The target is an SCP2 domain-containing protein from Chloroflexota, possibly a single domain of it. The site takes in a helical stretch around Leu86 and Leu89, a strand running from Arg94 to Glu96, a second helix carrying Trp100 and Ile103, and the adjoining loops.

Correction-free numbering follows these sequences, starting with the target: MEPPPGLTCRDAIRGMPLAFNAHAAAGLRAVIQFRITGAEPGDYYLRIAGGECFFHEGVFDKPDVSIHARSEVWLAIAHGELDGTLAYLTGRYRVEGNVWLLIRLKSLFSATGKA

The starting antibody Fv: VH: EVQLVESGGGLVQPGGSLRLSCAASGFTSFISLDHWVRQAPGKGLEWVASILPSDGITSYADSVKGRFTISADTSKNTAYLQMNSLRAEDTAVYYCARTQIDKNIKYYEGYEGPIAYWGQGTLVTVSS VL: DIQMTQSPSSLSASVGDRVTITCRASQSIDNGVAWYQQKPGKAPKLLIYSDSTLQSGVPSRFSGSRSGTDFTLTISSLQPEDFATYYCQQVDGDVYTFGQGTKVEIK

A model of the two together, with the target as the first chain:
């Protein structure tokens, strides 16, 4: 069963650079890996450097943080239906690596463009 | 070292109000999810309410919605439970508890957030 | 809300026995289940989270597993300090639910 257009987890992650807050990311160099399972499995990473953020498919060799989530969970977070911090604290997804980078995601990727 | 200490329990008449406090000490948390869990005499554990102060999110058990309000003062590392319109069935030991991410974690393999920290409880008795 | 039905409600066992406690969820849950031990007059203590991960300092005789909507806590060889009440716990969204508890008593 395919998800509707514009609701795929890949699209949600691919769109994160559009909400990237370069000011909040001043001086940050990081790779954020997504290891997505569930209905829409896939591996994606975001590369942050020089105030820019780029989407890539695949697995980066040594990411700073890896987020392991079911696609339906990450979609709910992306749509604002589930708070990402609450989802982490209640065990809806797992993280390996630099947890502080995870905590900063809201400021780094503000949906309203404010950070 | 790490402690959660409840206070504010006591005897109150039905329809009355009481405010519980949970003071946290020895924690180096960046983000915490604070809980109240109660246990009536001789009964099991019942979740009451949770708050994520960083994001302003609260949740309540149906049995207490509209009567209880959870809040937090992060500058004092303290959570509160305001209990109004108290009933006999609210009689219980009230535990505060915490799920958190510690500031001291610099590099970390994944951790699902169980309720790992518990206070010793404060007794609330609602009796006419 | 998702209900967690714990069985048995109580059991009697001897030191050295293998003890199995089951929680059944009323519907499928995505999150891991946690298990707590509580002794009289004391706060609950976390034993297991994410179905099968032992909390630091918990003896290896404790184990947890999941099969569908059934969640199991096993004590492979019961010790005197294990006589207590055990609770399972799940969270769905932001709503927490505990099982009713299983009291493990000395035979």
């Amino acid at each position: 069963m395919e998800p509707p257009p514009g609701l795929t987890c890949r699209d949600a992650i691919r769109g994160m650079p559009l909400a990237f807050n370069a000011h909040a990311a001043a001086g940050l160099r990081a790779v954020i890996q997504f290891r997505i399972t569930g209905a829409e499995p896939g591996d994606y990473y975001l590369r942050i450097a020089g105030g820019e953020c780029f989407f890539h498919e695949g697995v980066f060799d040594k990411p700073d943080v890896s987020i392991h989530a079911r696609s339906e969970v990450w979609l709910a977070i992306a749509h604002g239906e589930l708070d990402g911090t609450l989802a982490y604290l209640t065990g809806r997804y797992r993280v390996e690596g630099n947890v502080w980078l995870l905590i900063r995601l809201k400021s780094l990727f503000s949906a309203t463009g404010k950070a | 070292e790490v402690q959660l200490v409840e206070s504010g329990g006591g005897l109150v008449q039905p329809g009355g109000s009481l405010r519980l406090s949970c003071a946290a000490s020895g924690f180096t948390s960046f983000i915490s999810l604070d809980h109240w869990v109660r246990q009536a005499p001789g009964k099991g554990l019942e979740w009451v309410a949770s708050i994520l102060p960083s994001d302003g999110i609260t949740s309540y058990a149906d049995s207490v919605k509209g009567r209880f309000t959870i809040s937090a003062d992060t500058s004092k590392n303290t959570a509160y439970l305001q209990m109004n319109s108290l009933r006999a069935e609210d009689t219980a030991v009230y535990y505060c508890a915490r799920t958190q991410i510690d500031k001291n974690i610099k590099y970390y393999e994944g951790y699902e957030g169980p309720i790992a920290y518990w206070g010793q409880g404060t007794l609330v008795t609602v009796s006419s | 809300d998702i209900q967690m039905t714990q069985s048995p409600s109580s059991l009697s066992a001897s030191v050295g026995d293998r003890v199995t406690i089951t929680c059944r969820a009323s519907q499928s849950i995505d999150n891991g289940v946690a298990w707590y031990q509580q002794k009289p007059g004391k706060a609950p203590k976390l034993l297991i989270y994410s179905d099968s991960t032992l909390q630091s300092g918990v003896p290896s005789r404790f184990s947890g597993s999941r099969s569908g909507t059934d969640f199991t806590l096993t004590i492979s060889s019961l010790q005197p300090e294990d006589f207590a009440t055990y609770y399972c716990q799940q969270v769905d969204g932001d709503v927490y639910t505990f099982g009713q508890g299983t009291k493990v008593e000395i035979k």

Each chain is numbered sequentially, not by an antibody scheme. Binder residues are marked VH or VL, and unmarked ones are the target's. Each round alters the template, the best design so far. All structures and binding outcomes here are computed, and none is measured.

Round 1. With VH L52I and VH K103Y, does the binder attach better?

Result: No, it is predicted to attach far less well. In the template, VH Leu52 in CDR-H2 rests against Thr85 and Leu86, and VH Lys103 in CDR-H3 against Trp100. The variant has no reliable pose, so its contacts cannot explain the loss.

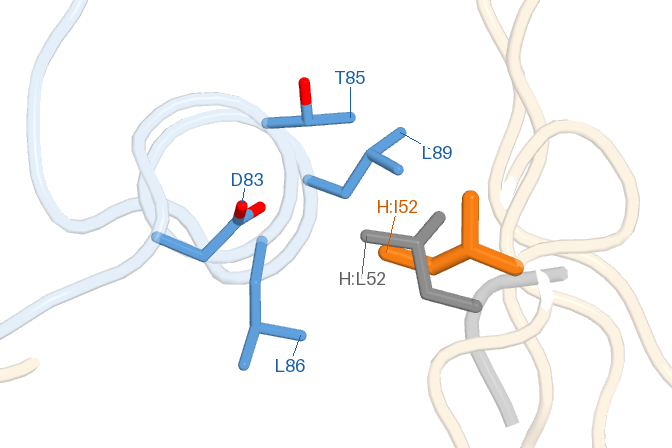
VH L52I near Thr85 and Leu86, with the old side chain gray, the new one orange and target residues blue. The close-ups each come from a single predicted structure, whose polar contacts are dashed; a bond that most other predictions lack is treated as absent in the text.

Round 2. If the template acquires VH G113F and VL Y96Q, which way does binding move?

Result: Downward, by prediction. VH Gly113 in CDR-H3 grazes Leu89 and Gly91, and VL Tyr96 in CDR-L3 grazes Thr90. Phenylalanine may be too bulky here, though the variant's placement is too uncertain to tell.

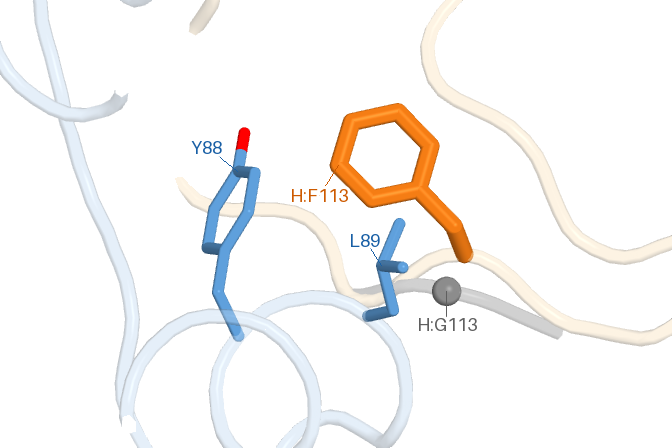
VH G113F near Tyr88 and Leu89.

Round 3. Is VH I31V with VH G110V affinity-enhancing, affinity-reducing or neutral?

Result: Strongly affinity-reducing, as modelled. VH Ile31 in CDR-H1 touches Thr85 and Ile103, while VH Gly110 in CDR-H3 hydrogen-bonds to Val95, backbone to backbone. Valine shortens one and stiffens the other, but no dependable pose shows which matters.

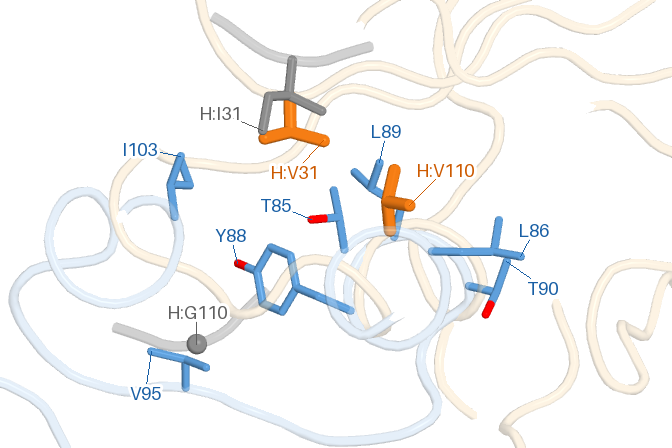
VH I31V and G110V, overlaid on the template's pose, near Thr85, Val95 and Ile103.

Round 4. Is VH I101L with VL V91Y an improvement or a regression?

Result: A large predicted regression. VH Ile101 in CDR-H3 nestles among Tyr88, Leu89 and Ile103, and VL Val91 in CDR-L3 meets Thr90. The changes alter branching and add bulk, respectively, but their new contacts are unresolved.

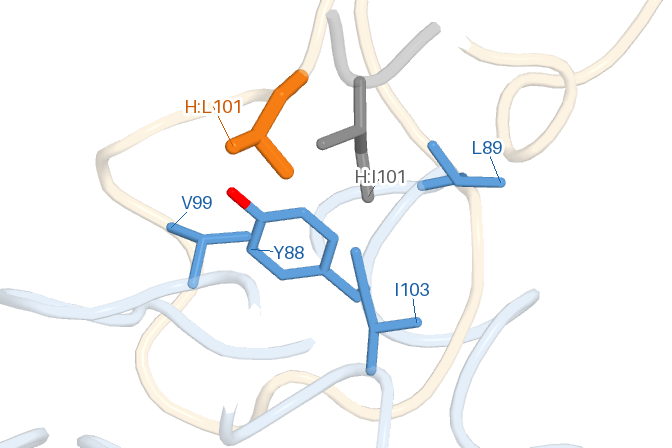
VH I101L, overlaid on the template's pose, among Tyr88, Leu89, Val99 and Ile103.

Round 5. Do VH L52T and VH K103M help the binder attach?

Result: No, predicted attachment is much weaker, with no trustworthy pose. Threonine offers Leu86 less hydrophobic surface than leucine, and methionine removes the charge beside Trp100. Either could contribute.

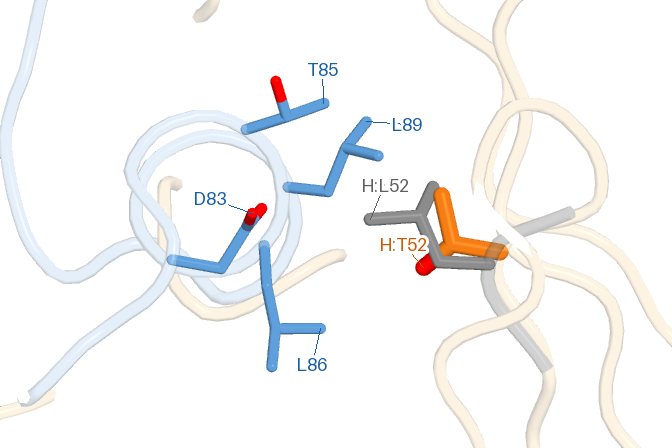
VH L52T, overlaid on the template's pose, near Thr85, Leu86 and Leu89.

Round 6. Where does binding go with VH Y107W and VH Y108F?

Result: Steeply downward, the model predicts. Both CDR-H3 tyrosines meet Gly97, VH Tyr107 by packing and VH Tyr108 through a backbone hydrogen bond. The replacements stay aromatic, yet no firm pose emerges and the cause stays open.

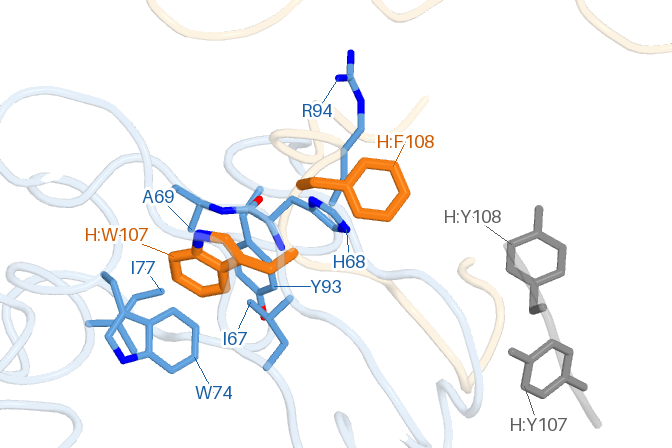
VH Y107W and Y108F, overlaid on the template's pose, with Trp74, Tyr93 and Arg94.

Round 7. How would you classify VH D55E with VH I101Q?

Result: Sharply affinity-reducing in the prediction. VH Asp55 in CDR-H2 hydrogen-bonds to Thr85 and forms a salt bridge with Lys106, despite lying near the like-charged Asp83. Glutamate lengthens that reach, and glutamine puts an amide into a hydrophobic patch. Without a reliable pose, both remain suspects.

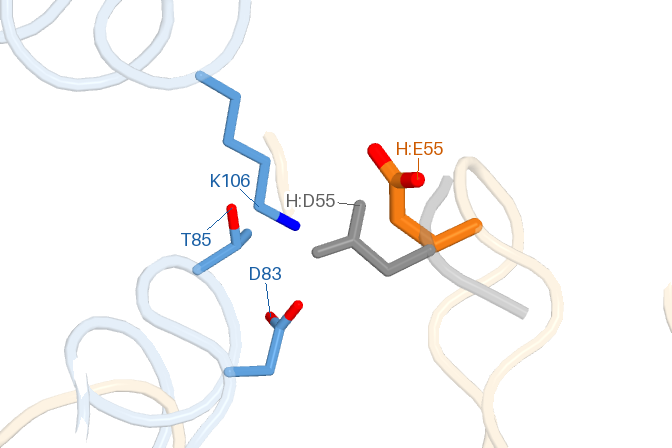
VH D55E, overlaid on the template's pose, near Asp83, Thr85 and Lys106.

Round 8. Is VH Y108P with VH E112F a step forward or back?

Result: A predicted step forward, and this becomes the template. In CDR-H3, VH Glu112 only skims Gly91, whereas phenylalanine settles against it. Proline gives up the backbone bond to Gly97 and just brushes Val95. VH Ile31 also replaces VH Phe30 against Trp100. The new ring plausibly drives the gain, though neither change is tested alone.

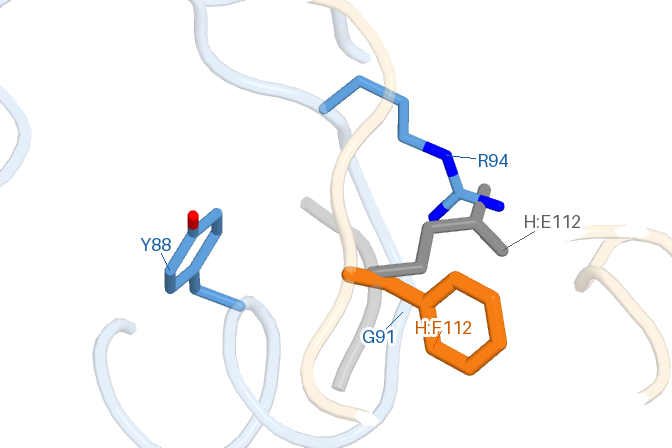
VH E112F near Tyr88, Gly91 and Arg94.

Round 9. After VH I105T and VH P108Y, does the binder hold on better?

Result: Yes, it is predicted to, and both changes carry forward. VH Ile105 has no stable contact in the current template, but threonine makes a backbone hydrogen bond to Trp100. The restored tyrosine regains the Gly97 bond and leans on Val99, and VH Lys106 now pairs with Val99's backbone. CDR-H3 seems to lie more snugly along the target.

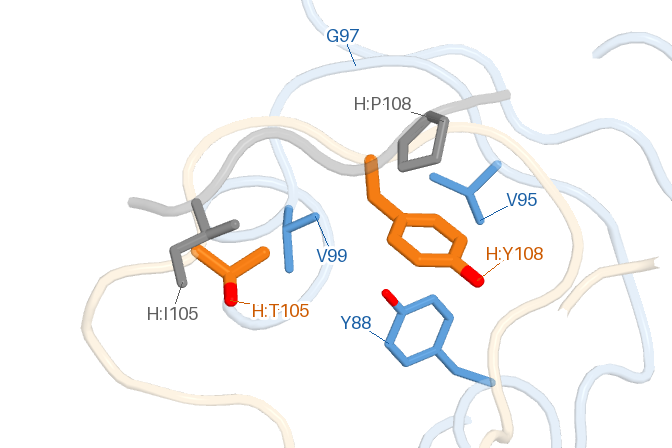
VH P108Y and I105T near Val95, Gly97 and Val99.

Round 10. Which way do VH E109S and VH P114Q move binding?

Result: Upward, as computed, giving a new template. VH Glu109 sits near Glu96, and the neutral serine, which only brushes Val95 and Glu96, probably relieves that repulsion. Neither proline nor glutamine at VH 114 makes steady contact, but neighbouring VH Gly113 gains a backbone bond to Leu89, so this change may help indirectly.

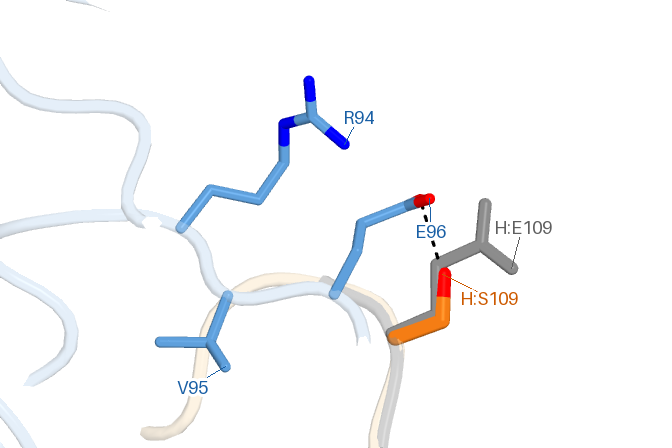
VH E109S near Arg94, Val95 and Glu96.

Round 11. Does VH G110N with VH G113N enhance affinity, reduce it or leave it alone?

Result: It greatly reduces predicted affinity. The glycines bond to the backbones of Val95 and Leu89, and the asparagines lose both bonds, one grazing Arg94 and Val95, the other resting on Thr90. VL Gly93 also loses its bond to Thr90. These side chains may hold the loop too far away.

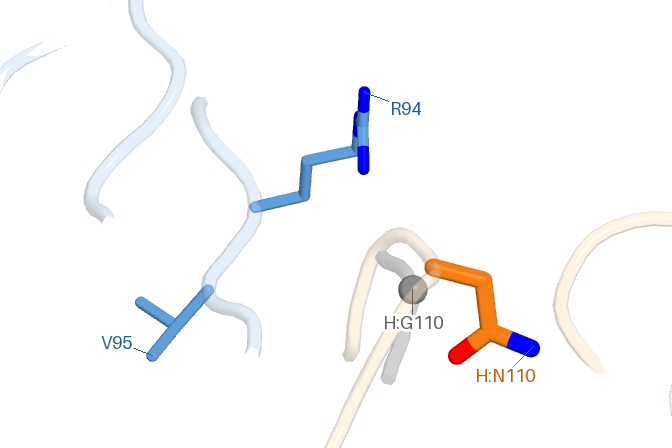
VH G110N near Arg94 and Val95.

Round 12. Is VH K103G with VL D30N an improvement or a regression?

Result: Neither; it is predicted to perform on par, and the template stays. VH 103 scarcely meets Trp100 before or after. In CDR-L1, asparagine keeps VL Asp30's packing against Arg70 but loses the salt bridge, suggesting that the charge is dispensable.

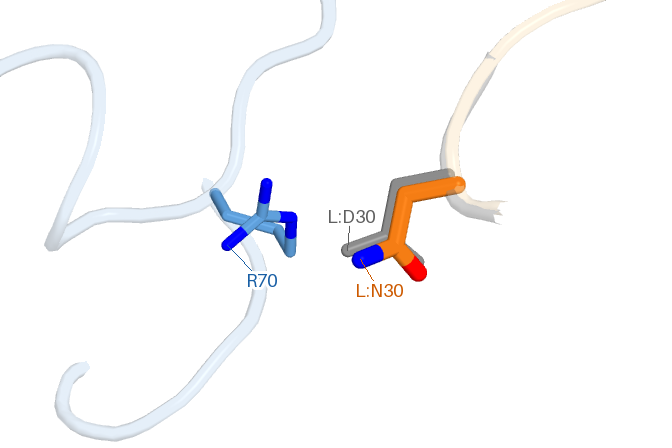
VL D30N beside Arg70.

Round 13. Does the binder attach better with VH I101T and VH G113A?

Result: No, predicted attachment is about as before, so neither is kept. Threonine trades packing on Tyr88, Leu89, Val99 and Ile103 for a hydrogen bond to Tyr88 and contact with Trp100. Alanine loses the Leu89 bond but touches Thr90. Gains and losses may cancel.

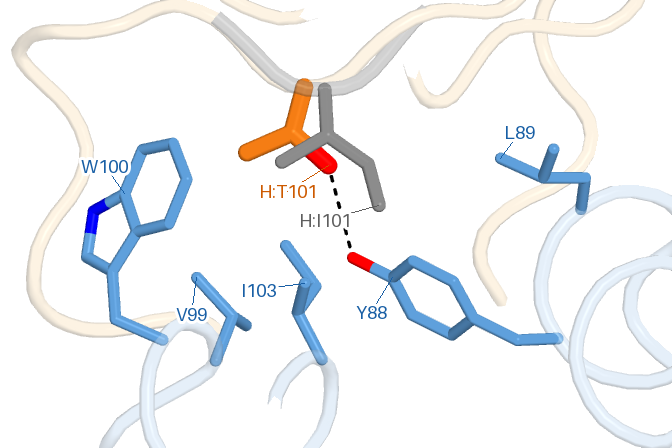
VH I101T among Tyr88, Leu89, Val99, Trp100 and Ile103.

Round 14. If the template takes on VH Y111G and VL D30F, where does binding head?

Result: Far downward, by prediction. VH Tyr111 in CDR-H3 lies against Tyr93 and Arg94, while glycine merely grazes Tyr88 and Tyr93. Phenylalanine touches Arg70 and Arg92 but forms no salt bridge. Since losing that bridge is tolerated in round 12, the missing tyrosine or the added bulk is a likelier cause.

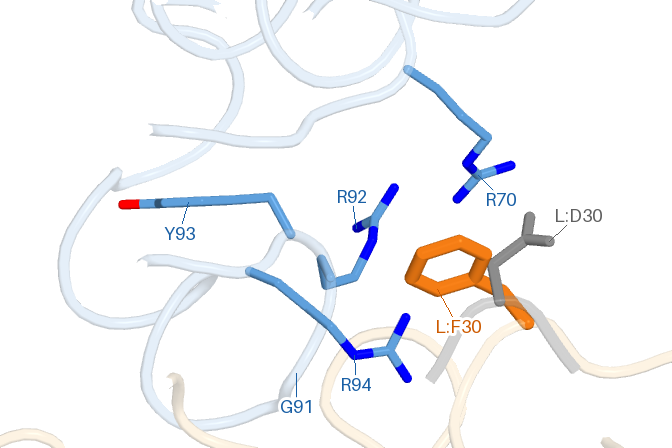
VL D30F near Arg70 and Arg92.

Round 15. What do VH L52I and VH Y108L do to affinity?

Result: They lower modelled affinity greatly. Isoleucine still meets Thr85 and Leu86, and leucine keeps the Gly97 bond while touching Tyr88, Val99 and Leu102. However, VH Ile31 and VH Ile101 lose Ile103, and VH Thr105 loses its Trp100 bond. The damage may come from a shifted overall fit.

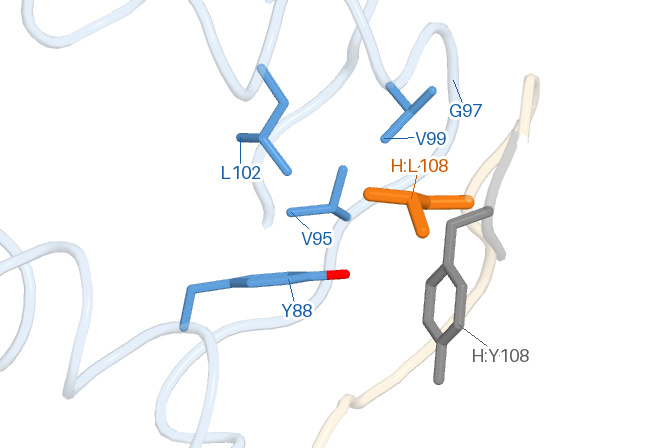
VH Y108L near Tyr88, Gly97, Val99 and Leu102.

Round 16. Is VH Y108P with VH Y111G a gain or a setback?

Result: A predicted setback. Proline, which lacks a backbone NH, again loses the Gly97 bond, and glycine gives up the packing on Tyr93 and Arg94. The VH Thr105 bond to Trp100 goes too. This suggests that round 8 improved despite its proline.

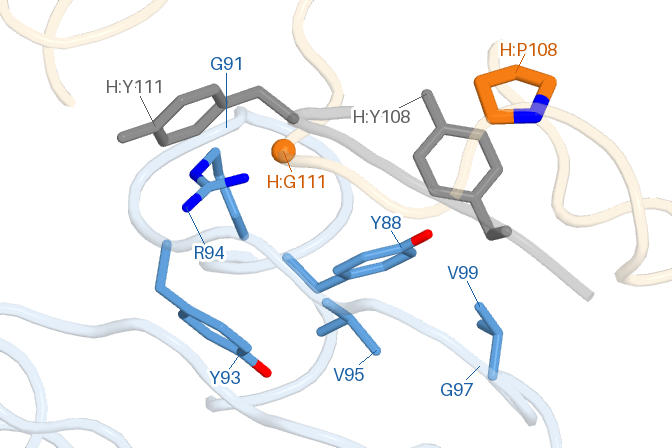
VH Y111G and Y108P near Tyr93, Arg94, Gly97 and Val99.

The best design is the round 10 template, carrying VH I105T, E109S, E112F and P114Q. It is predicted to bind far better than the start, with a confidently modelled interface.

Its sequence: VH: EVQLVESGGGLVQPGGSLRLSCAASGFTSFISLDHWVRQAPGKGLEWVASILPSDGITSYADSVKGRFTISADTSKNTAYLQMNSLRAEDTAVYYCARTQIDKNTKYYSGYFGQIAYWGQGTLVTVSS VL: DIQMTQSPSSLSASVGDRVTITCRASQSIDNGVAWYQQKPGKAPKLLIYSDSTLQSGVPSRFSGSRSGTDFTLTISSLQPEDFATYYCQQVDGDVYTFGQGTKVEIK

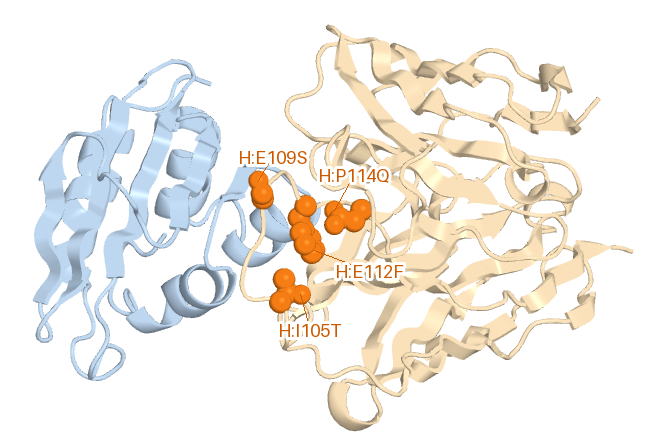
The final complex, with the target pale blue, the binder pale orange and side chains that differ from the start as orange spheres.

What does this target want? The predictions favor a CDR-H3 whose backbone bonds to Leu89, Gly91, Val95, Gly97, Val99 and Trp100. That goes with glycine at VH 110, a tiny residue at VH 113, threonine at VH 105 and an uncharged residue at VH 109, beside Glu96. Aromatic rings supply packing: VH Tyr108 on Val99, VH Tyr111 on Tyr93 and Arg94, and VH Phe112 on Tyr88 and Leu89.

Around the helices, they favor hydrophobic side chains at VH 30, 31, 33, 52 and 101, although threonine can be tolerated at the last. VH Asp55 pairs with Lys106, and VL Asn31, Val91 and Gly93 hold Thr90.

The predictions argue against enlarging those CDR-H3 glycines much, stripping the tyrosine rings, replacing VH Leu52 or placing an acid by Glu96. Because the changes all come in pairs, each single-position preference remains an inference.